Target, competence protein ComK from Gracilibacillus: MTKMQKNKPYRITANTLAILPKFDIEYASTIIEMSDQLVRKEKPIDIIKENCLHYGASYEGRRASIIYHLDFQQKTPIPISPEQEIYSFPSKSPAAEDCSWLFVHGITEIKEERGLTAVYLVNGEKLVTGISVHILREQWRRAGVCQLMLRLDSF

Starting binder, a nanobody (VHH): QVQLVESGGGLVQAGGSLTLSCVASGRTSSIYFMGWFRQAPGKEREFVAAIFTEEGVTNYADSVKGRFTISRDDAKNTVYLQMNSLKPEETAVYYCAAQNTPRDPEKPKNYDYWGQGTQVTVSS

In silico complex, binder last:
Amino acid sequence: MTKMQKNKPYRITANTLAILPKFDIEYASTIIEMSDQLVRKEKPIDIIKENCLHYGASYEGRRASIIYHLDFQQKTPIPISPEQEIYSFPSKSPAAEDCSWLFVHGITEIKEERGLTAVYLVNGEKLVTGISVHILREQWRRAGVCQLMLRLDSF
Amino acid sequence: QVQLVESGGGLVQAGGSLTLSCVASGRTSSIYFMGWFRQAPGKEREFVAAIFTEEGVTNYADSVKGRFTISRDDAKNTVYLQMNSLKPEETAVYYCAAQNTPRDPEKPKNYDYWGQGTQVTVSS
């Protein structure tokens, strides 16, 4: 059973593994954490945007910075908190209702299974999507490049 | 919300064929996977087949591969399960289910909407 957390924004942490769209009248997101999962009324992109502000800069500013430095113009990876090693990427266009947000630290493997793509999370959960393995592995790789860039830039 | 109604169950002799239908109504544009599960008396509900609604990619339990086919008619919001070469051990209540989150389609816990079930009985 999933938990409902009311009256304050969801806080992305190192325990956050994925933020998935939920097509429901009341809830818009399912959040998978290391040991738990919960549902939220906010859309996945709105959770990302609020957490960008919480950690010190707008979503739009973070996106523009990554585009400026790395030219990742489509499905741009978003560093949520470099200090905590929290880097996210969208599964498809962030404008799409069915866009998921995944985290570099949360993934152990992305592979093809039974004609679909499986994303294995560090807690043993599996996500399944029609987005190709090639596309999702590329998004994961690009988020890793953002992580590397921000580590090196600290010198 | 989504409502699911199964039909097409019944009595069939071993080796025979049957087609199940599942009509979805309500907020059907929000469905990510539609699937079939079955439950024999005294047993856990088990995965049979699923179809990814956007691209039509199908997934089958190993025990039914090559004999069962899942398909979808988008215009009618209907999913079909064609069952061929039926075995007596496939006697069960068959349930249609729909998932509105992109999670493992083989896990019943990941499905948000369920039909009432339709009985399939395979006699020897």

The site is a set of ComK strands and their flanking loops. The binder's CDR3 lies across target L20, K126 and V128, while its F33, F52 and V57 gather around target L116. Target K22, R114, E125 and K126 provide salt bridges. Numbering is sequential along each chain.

All structures and binding effects here are computed, not measured. Each mutant is compared with the working design, meaning the best so far.

## Mutant 1: Y32E

Y32E is predicted to hurt binding badly. This CDR1 tyrosine has no steady target contact, yet with glutamate the complex cannot be modelled reliably. Lost contacts don't explain that, though an acid near target D98 may be unwelcome.

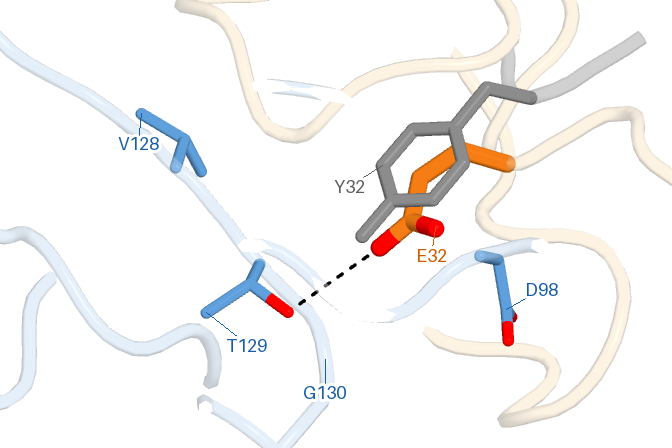
Y32E beside target D98, V128, T129 and G130, with the old side chain gray, the new one orange and target residues blue. Only one of the repeated predictions is pictured each time, with dashes for its possible hydrogen bonds; only those that persist from model to model count as bonds in the text.

## Mutant 2: D104Y

If I had to sum up the prediction for D104Y, it'd be much worse. In CDR3, D104 rests against target K126 and forms a salt bridge with it. Tyrosine cannot replace that charge pairing, which may be why no convincing bound arrangement emerges.

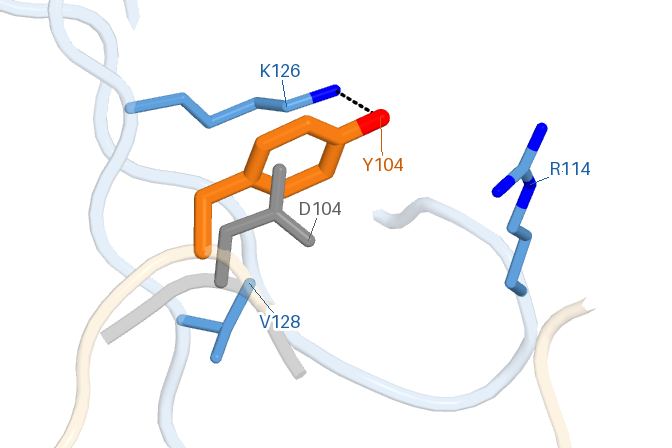
D104Y with target R114, K126 and V128.

## Mutant 3: V57F

With V57F, binding is expected to decrease. The CDR2 valine sits against target L116, and phenylalanine reaches target G115 as well. The added contact doesn't pay off, perhaps because a large ring fits this spot less comfortably than a compact, branched side chain.

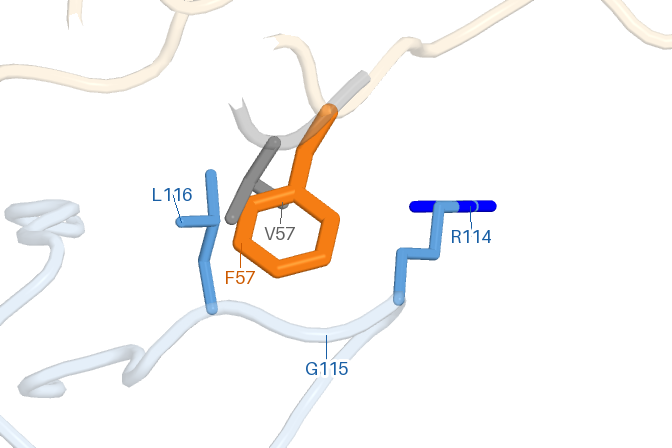
V57F with target R114, G115 and L116.

## Mutant 4: D104P

So, D104P versus the working design: the mutant is predicted to bind far more weakly, and its placement on ComK is uncertain. Like tyrosine, proline removes the charge that pairs with target K126. It also constrains the backbone, which could add to the cost.

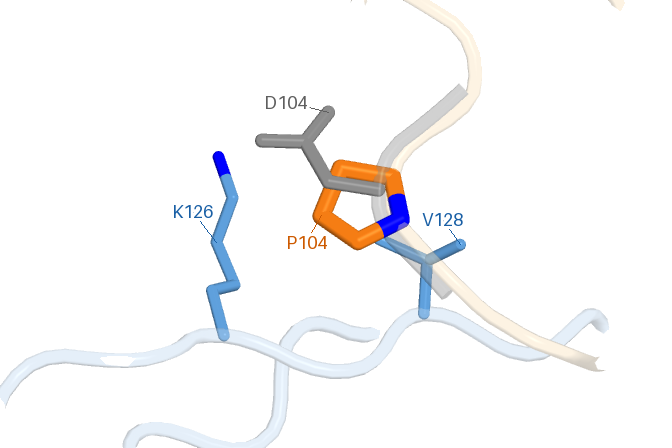
D104P with target K126 and V128.

## Mutant 5: Y32Q

The binder is changed by Y32Q, and what follows is a predicted impairment. Where tyrosine has no steady partner, glutamine just grazes target D98, and binder N59 stops packing against target R114. Since a neutral replacement also suffers, charge is probably only part of the story at position 32.

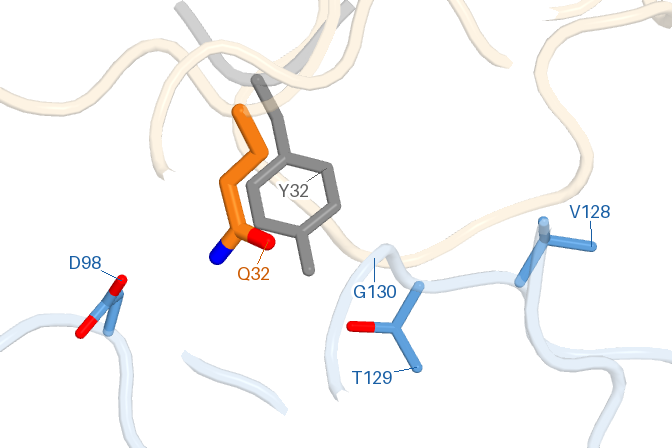
Y32Q with target D98, V128, T129 and G130.

## Mutant 6: Y113F

Y113F, set against the working design, is modelled as a roughly equivalent binder. The CDR3 tyrosine only brushes target F23 and D24, and phenylalanine holds no lasting contact. The hydroxyl seems to contribute little at this stage, and Y113 stays.

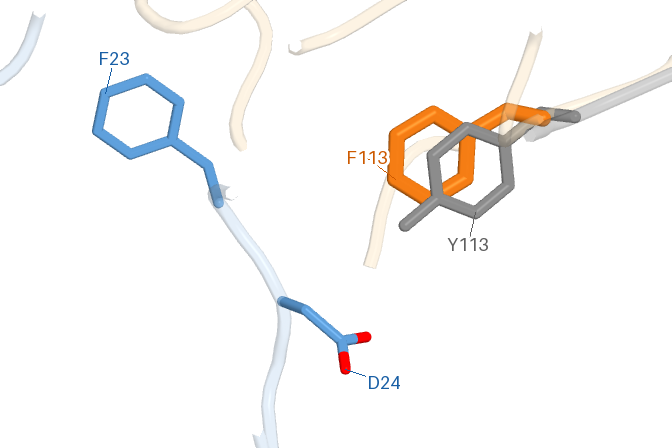
Y113F with target F23 and D24.

## Mutant 7: N100I

When binding is computed for N100I, the change hurts severely. N100, in CDR3, lies against target F23 and hydrogen-bonds to its backbone. Isoleucine is similar in size but has no polar group, and the mutant finds no dependable docking position. That suggests the amide's hydrogen bonding matters.

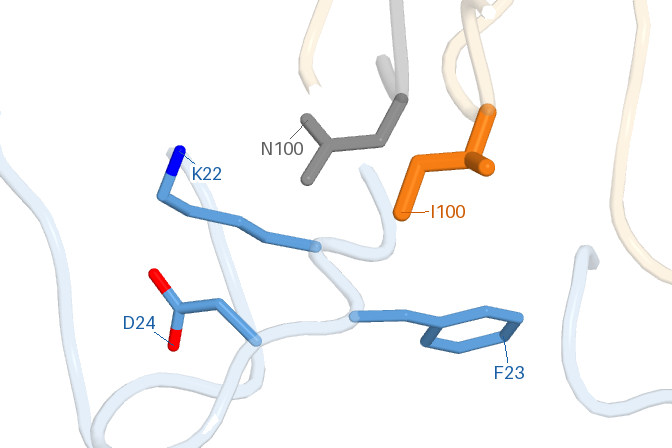
N100I with target K22, F23 and D24.

## Mutant 8: R103L

If I had to put the prediction for R103L in a word, it'd be better. The CDR3 arginine contacts target L20, hydrogen-bonds to target Q37 and forms a salt bridge with target E125. Leucine keeps only the L20 contact, while binder T101 gains packing and a hydrogen bond with target T30.

My reading is that arginine's polar contacts scarcely repay the cost of taking its charge out of water, whereas leucine suits the hydrophobic surface and lets the loop settle. R103L joins the working design.

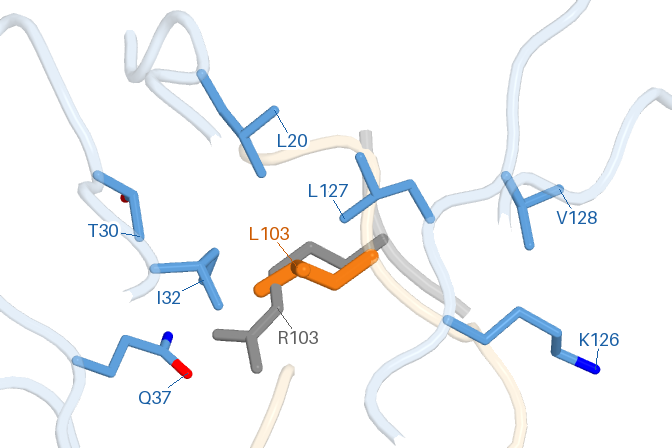
R103L with nearby target residues, including L20, T30, I32 and Q37.

## Mutant 9: E106R

Once E106R is added, binding is expected to fall sharply. The CDR3 glutamate forms a salt bridge with target R114, whereas arginine finds no stable partner and is plausibly repelled. The hydrogen bond from binder T101 to target T30 also disappears.

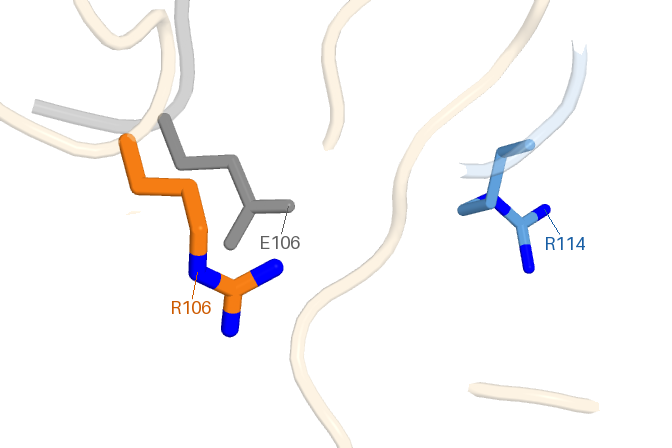
E106R with target R114.

## Mutant 10: V57I

So, V57I versus the working design: predicted binding is about the same. In this background, valine and isoleucine both lie against target G115 and L116. The position apparently accepts one extra carbon more readily than a phenyl ring, but gains nothing from it. V57 stays.

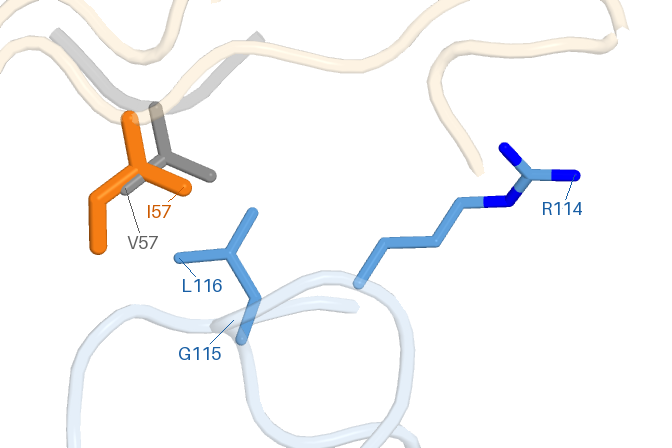
V57I with target R114, G115 and L116.

## Mutant 11: D104K

The change is D104K, and the computed result is a severe impairment. In the working design, D104 holds target K126 through packing, a salt bridge and a hydrogen bond between backbones. Lysine would set one positive charge against another, and it yields no trustworthy complex. Tyrosine, proline and lysine all lack the carboxylate, making its loss the likely common cause.

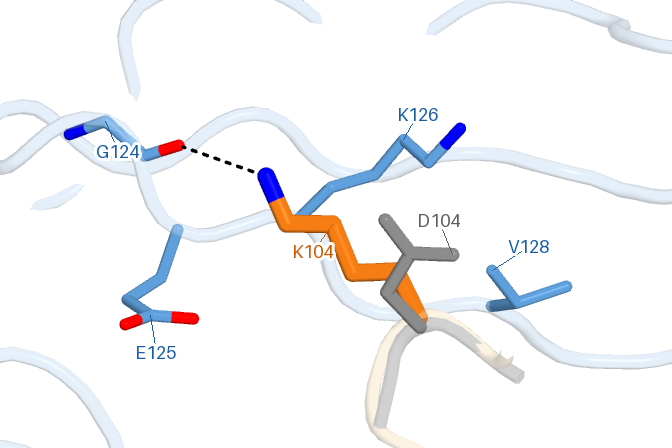
D104K with target G124, E125, K126 and V128.

## Mutant 12: P102D

P102D, set against the working design, is predicted to be a far weaker binder. Aspartate keeps this CDR3 position's backbone hydrogen bond with target V128 but loses proline's packing against target L20. Binder T101 also lets go of target L20 and T30, and a new contact between binder R27 and target I25 doesn't compensate. A charge probably suits this hydrophobic patch poorly, and proline's rigidity may be missed too.

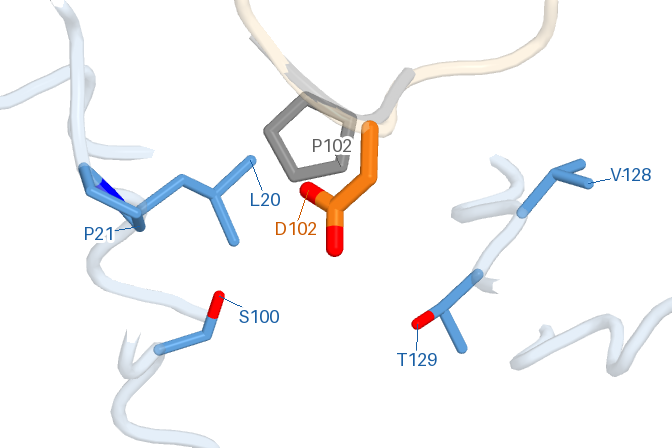
P102D with target L20, P21, S100, V128 and T129.

## Mutant 13: N59K

Binding is modelled for N59K, which hurts it greatly. N59, in CDR2, packs against target R114 and hydrogen-bonds to it. Lysine keeps the packing, loses the bond and brings its charge close to target K126, so repulsion is a likely contributor. Binder T101 also loses its hydrogen bond to target T30.

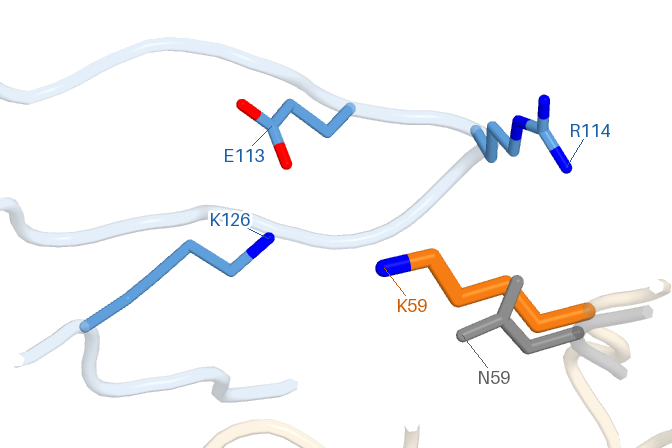
N59K with target E113, R114 and K126.

## Mutant 14: P105Y

My one-word summary of the prediction for P105Y would be better. Both proline and tyrosine sit against target V128 from CDR3. Elsewhere, binder Y32 trades the packing it has by now on target F23 for a hydrogen bond to target T129, and binder N59 moves its hydrogen bond to the backbone of target R114.

The larger ring may cover V128 better, or removing proline may let the loop adjust; the contacts can't separate these ideas. P105Y is carried forward with R103L.

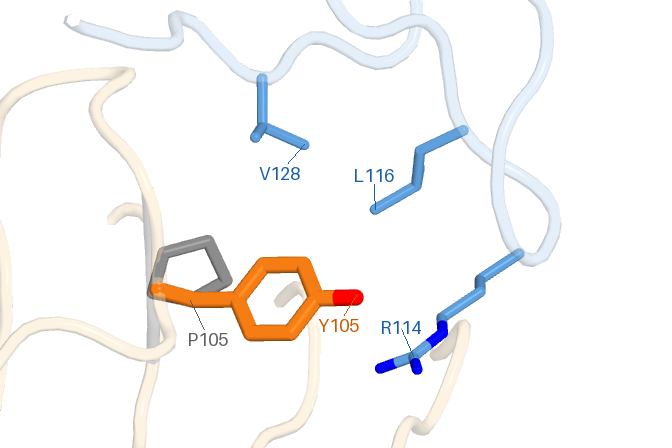
P105Y with target R114, L116 and V128.

## Mutant 15: S30I

With S30I, binding is expected to stay about level. The CDR1 serine touches target F23 and hydrogen-bonds to its backbone, while isoleucine only packs there. Binder Y32 switches from target T129 back to F23. Packing seems to offset the lost hydrogen bonds, and S30 stays.

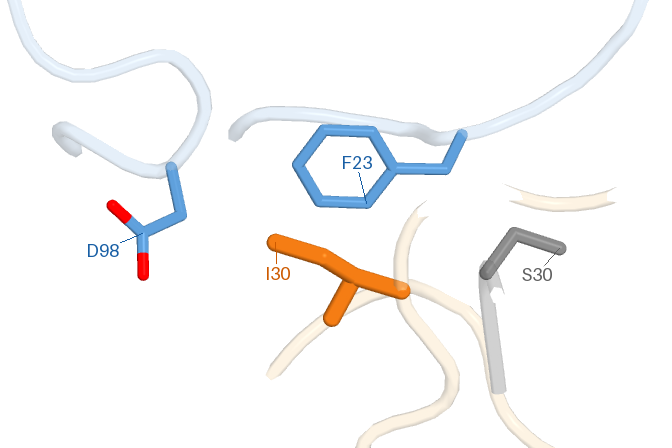
S30I with target F23 and D98.

## Mutant 16: Y32W

So, Y32W versus the working design: the two are predicted to bind about equally. Tryptophan gives up the hydrogen bond to target T129, makes one to the backbone of target V128, and lies against target F23 and D98. Taken with the earlier glutamate and glutamine mutants, this suggests an aromatic ring matters more than any particular contact. Y32 is retained.

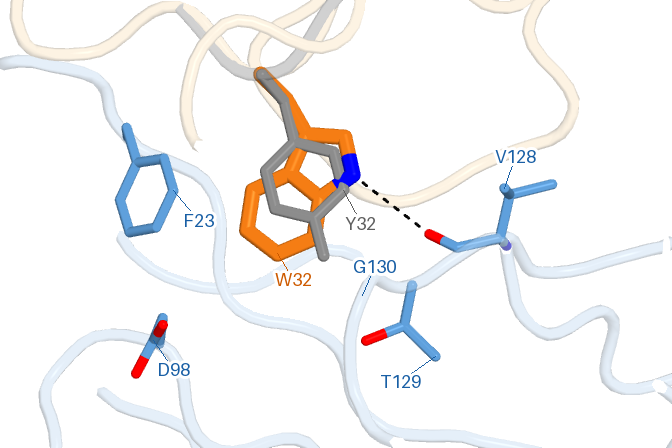
Y32W with target F23, D98, V128, T129 and G130.

## Mutant 17: E55L

The binder is changed by E55L, with essentially no net effect on predicted binding. The CDR2 glutamate skims target G130, and leucine only skims target L116 and G130, probably too lightly to benefit from being hydrophobic. Binder S30 and Y32 lose their hydrogen bonds to the target, while Y32 regains contact with target F23. E55 stays.

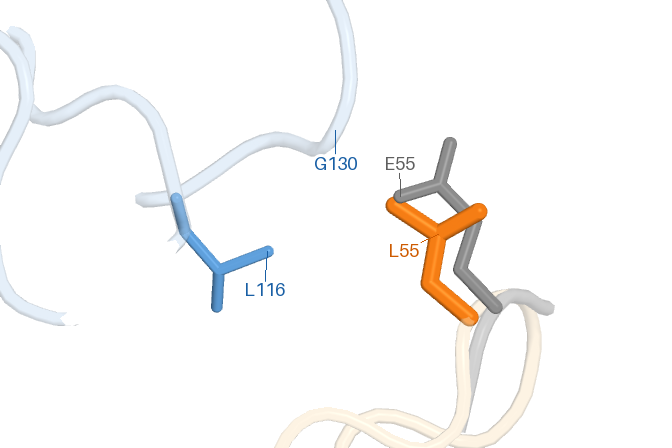
E55L with target L116 and G130.

## What ComK wants from a binder

The best design overall is R103L/P105Y, predicted to bind far better than the start, with a confidently modelled interface.

Its sequence: QVQLVESGGGLVQAGGSLTLSCVASGRTSSIYFMGWFRQAPGKEREFVAAIFTEEGVTNYADSVKGRFTISRDDAKNTVYLQMNSLKPEETAVYYCAAQNTPLDYEKPKNYDYWGQGTQVTVSS

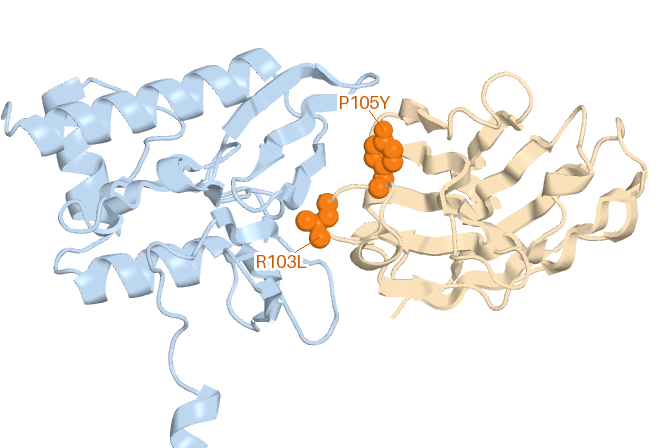
The whole final complex, with the target pale blue, the binder pale orange and the R103L/P105Y side chains as orange spheres.

The predictions favor an interface carried largely by CDR3, with nonpolar surface over the target's strands. That means proline at binder position 102 and leucine at 103 against target L20, and tyrosine at 105 against target V128. Backbone hydrogen bonds from binder P102 and D104 to target V128 and K126 tie the loop down.

Around that patch, they favor matched polar side chains: binder D104 for target K126, binder E106 and N59 for target R114, and binder N100 for the backbone of target F23. Binder position 32 does best with an aromatic ring, and 57 with valine or isoleucine. Binder F33 and F52 cover target L116, and binder K109 and D112 pair with target E125 and K22, though their importance is untested. The changes tried at binder positions 30, 55 and 113 make little difference.

The predictions argue against positive charge facing target R114 or K126, acids at binder positions 32 or 102, phenylalanine at 57, and giving up binder D104 or N100. They also favor judging each salt bridge separately: those from binder D104 and E106 appear important, while the one from R103 is lost in a change that improves predicted binding.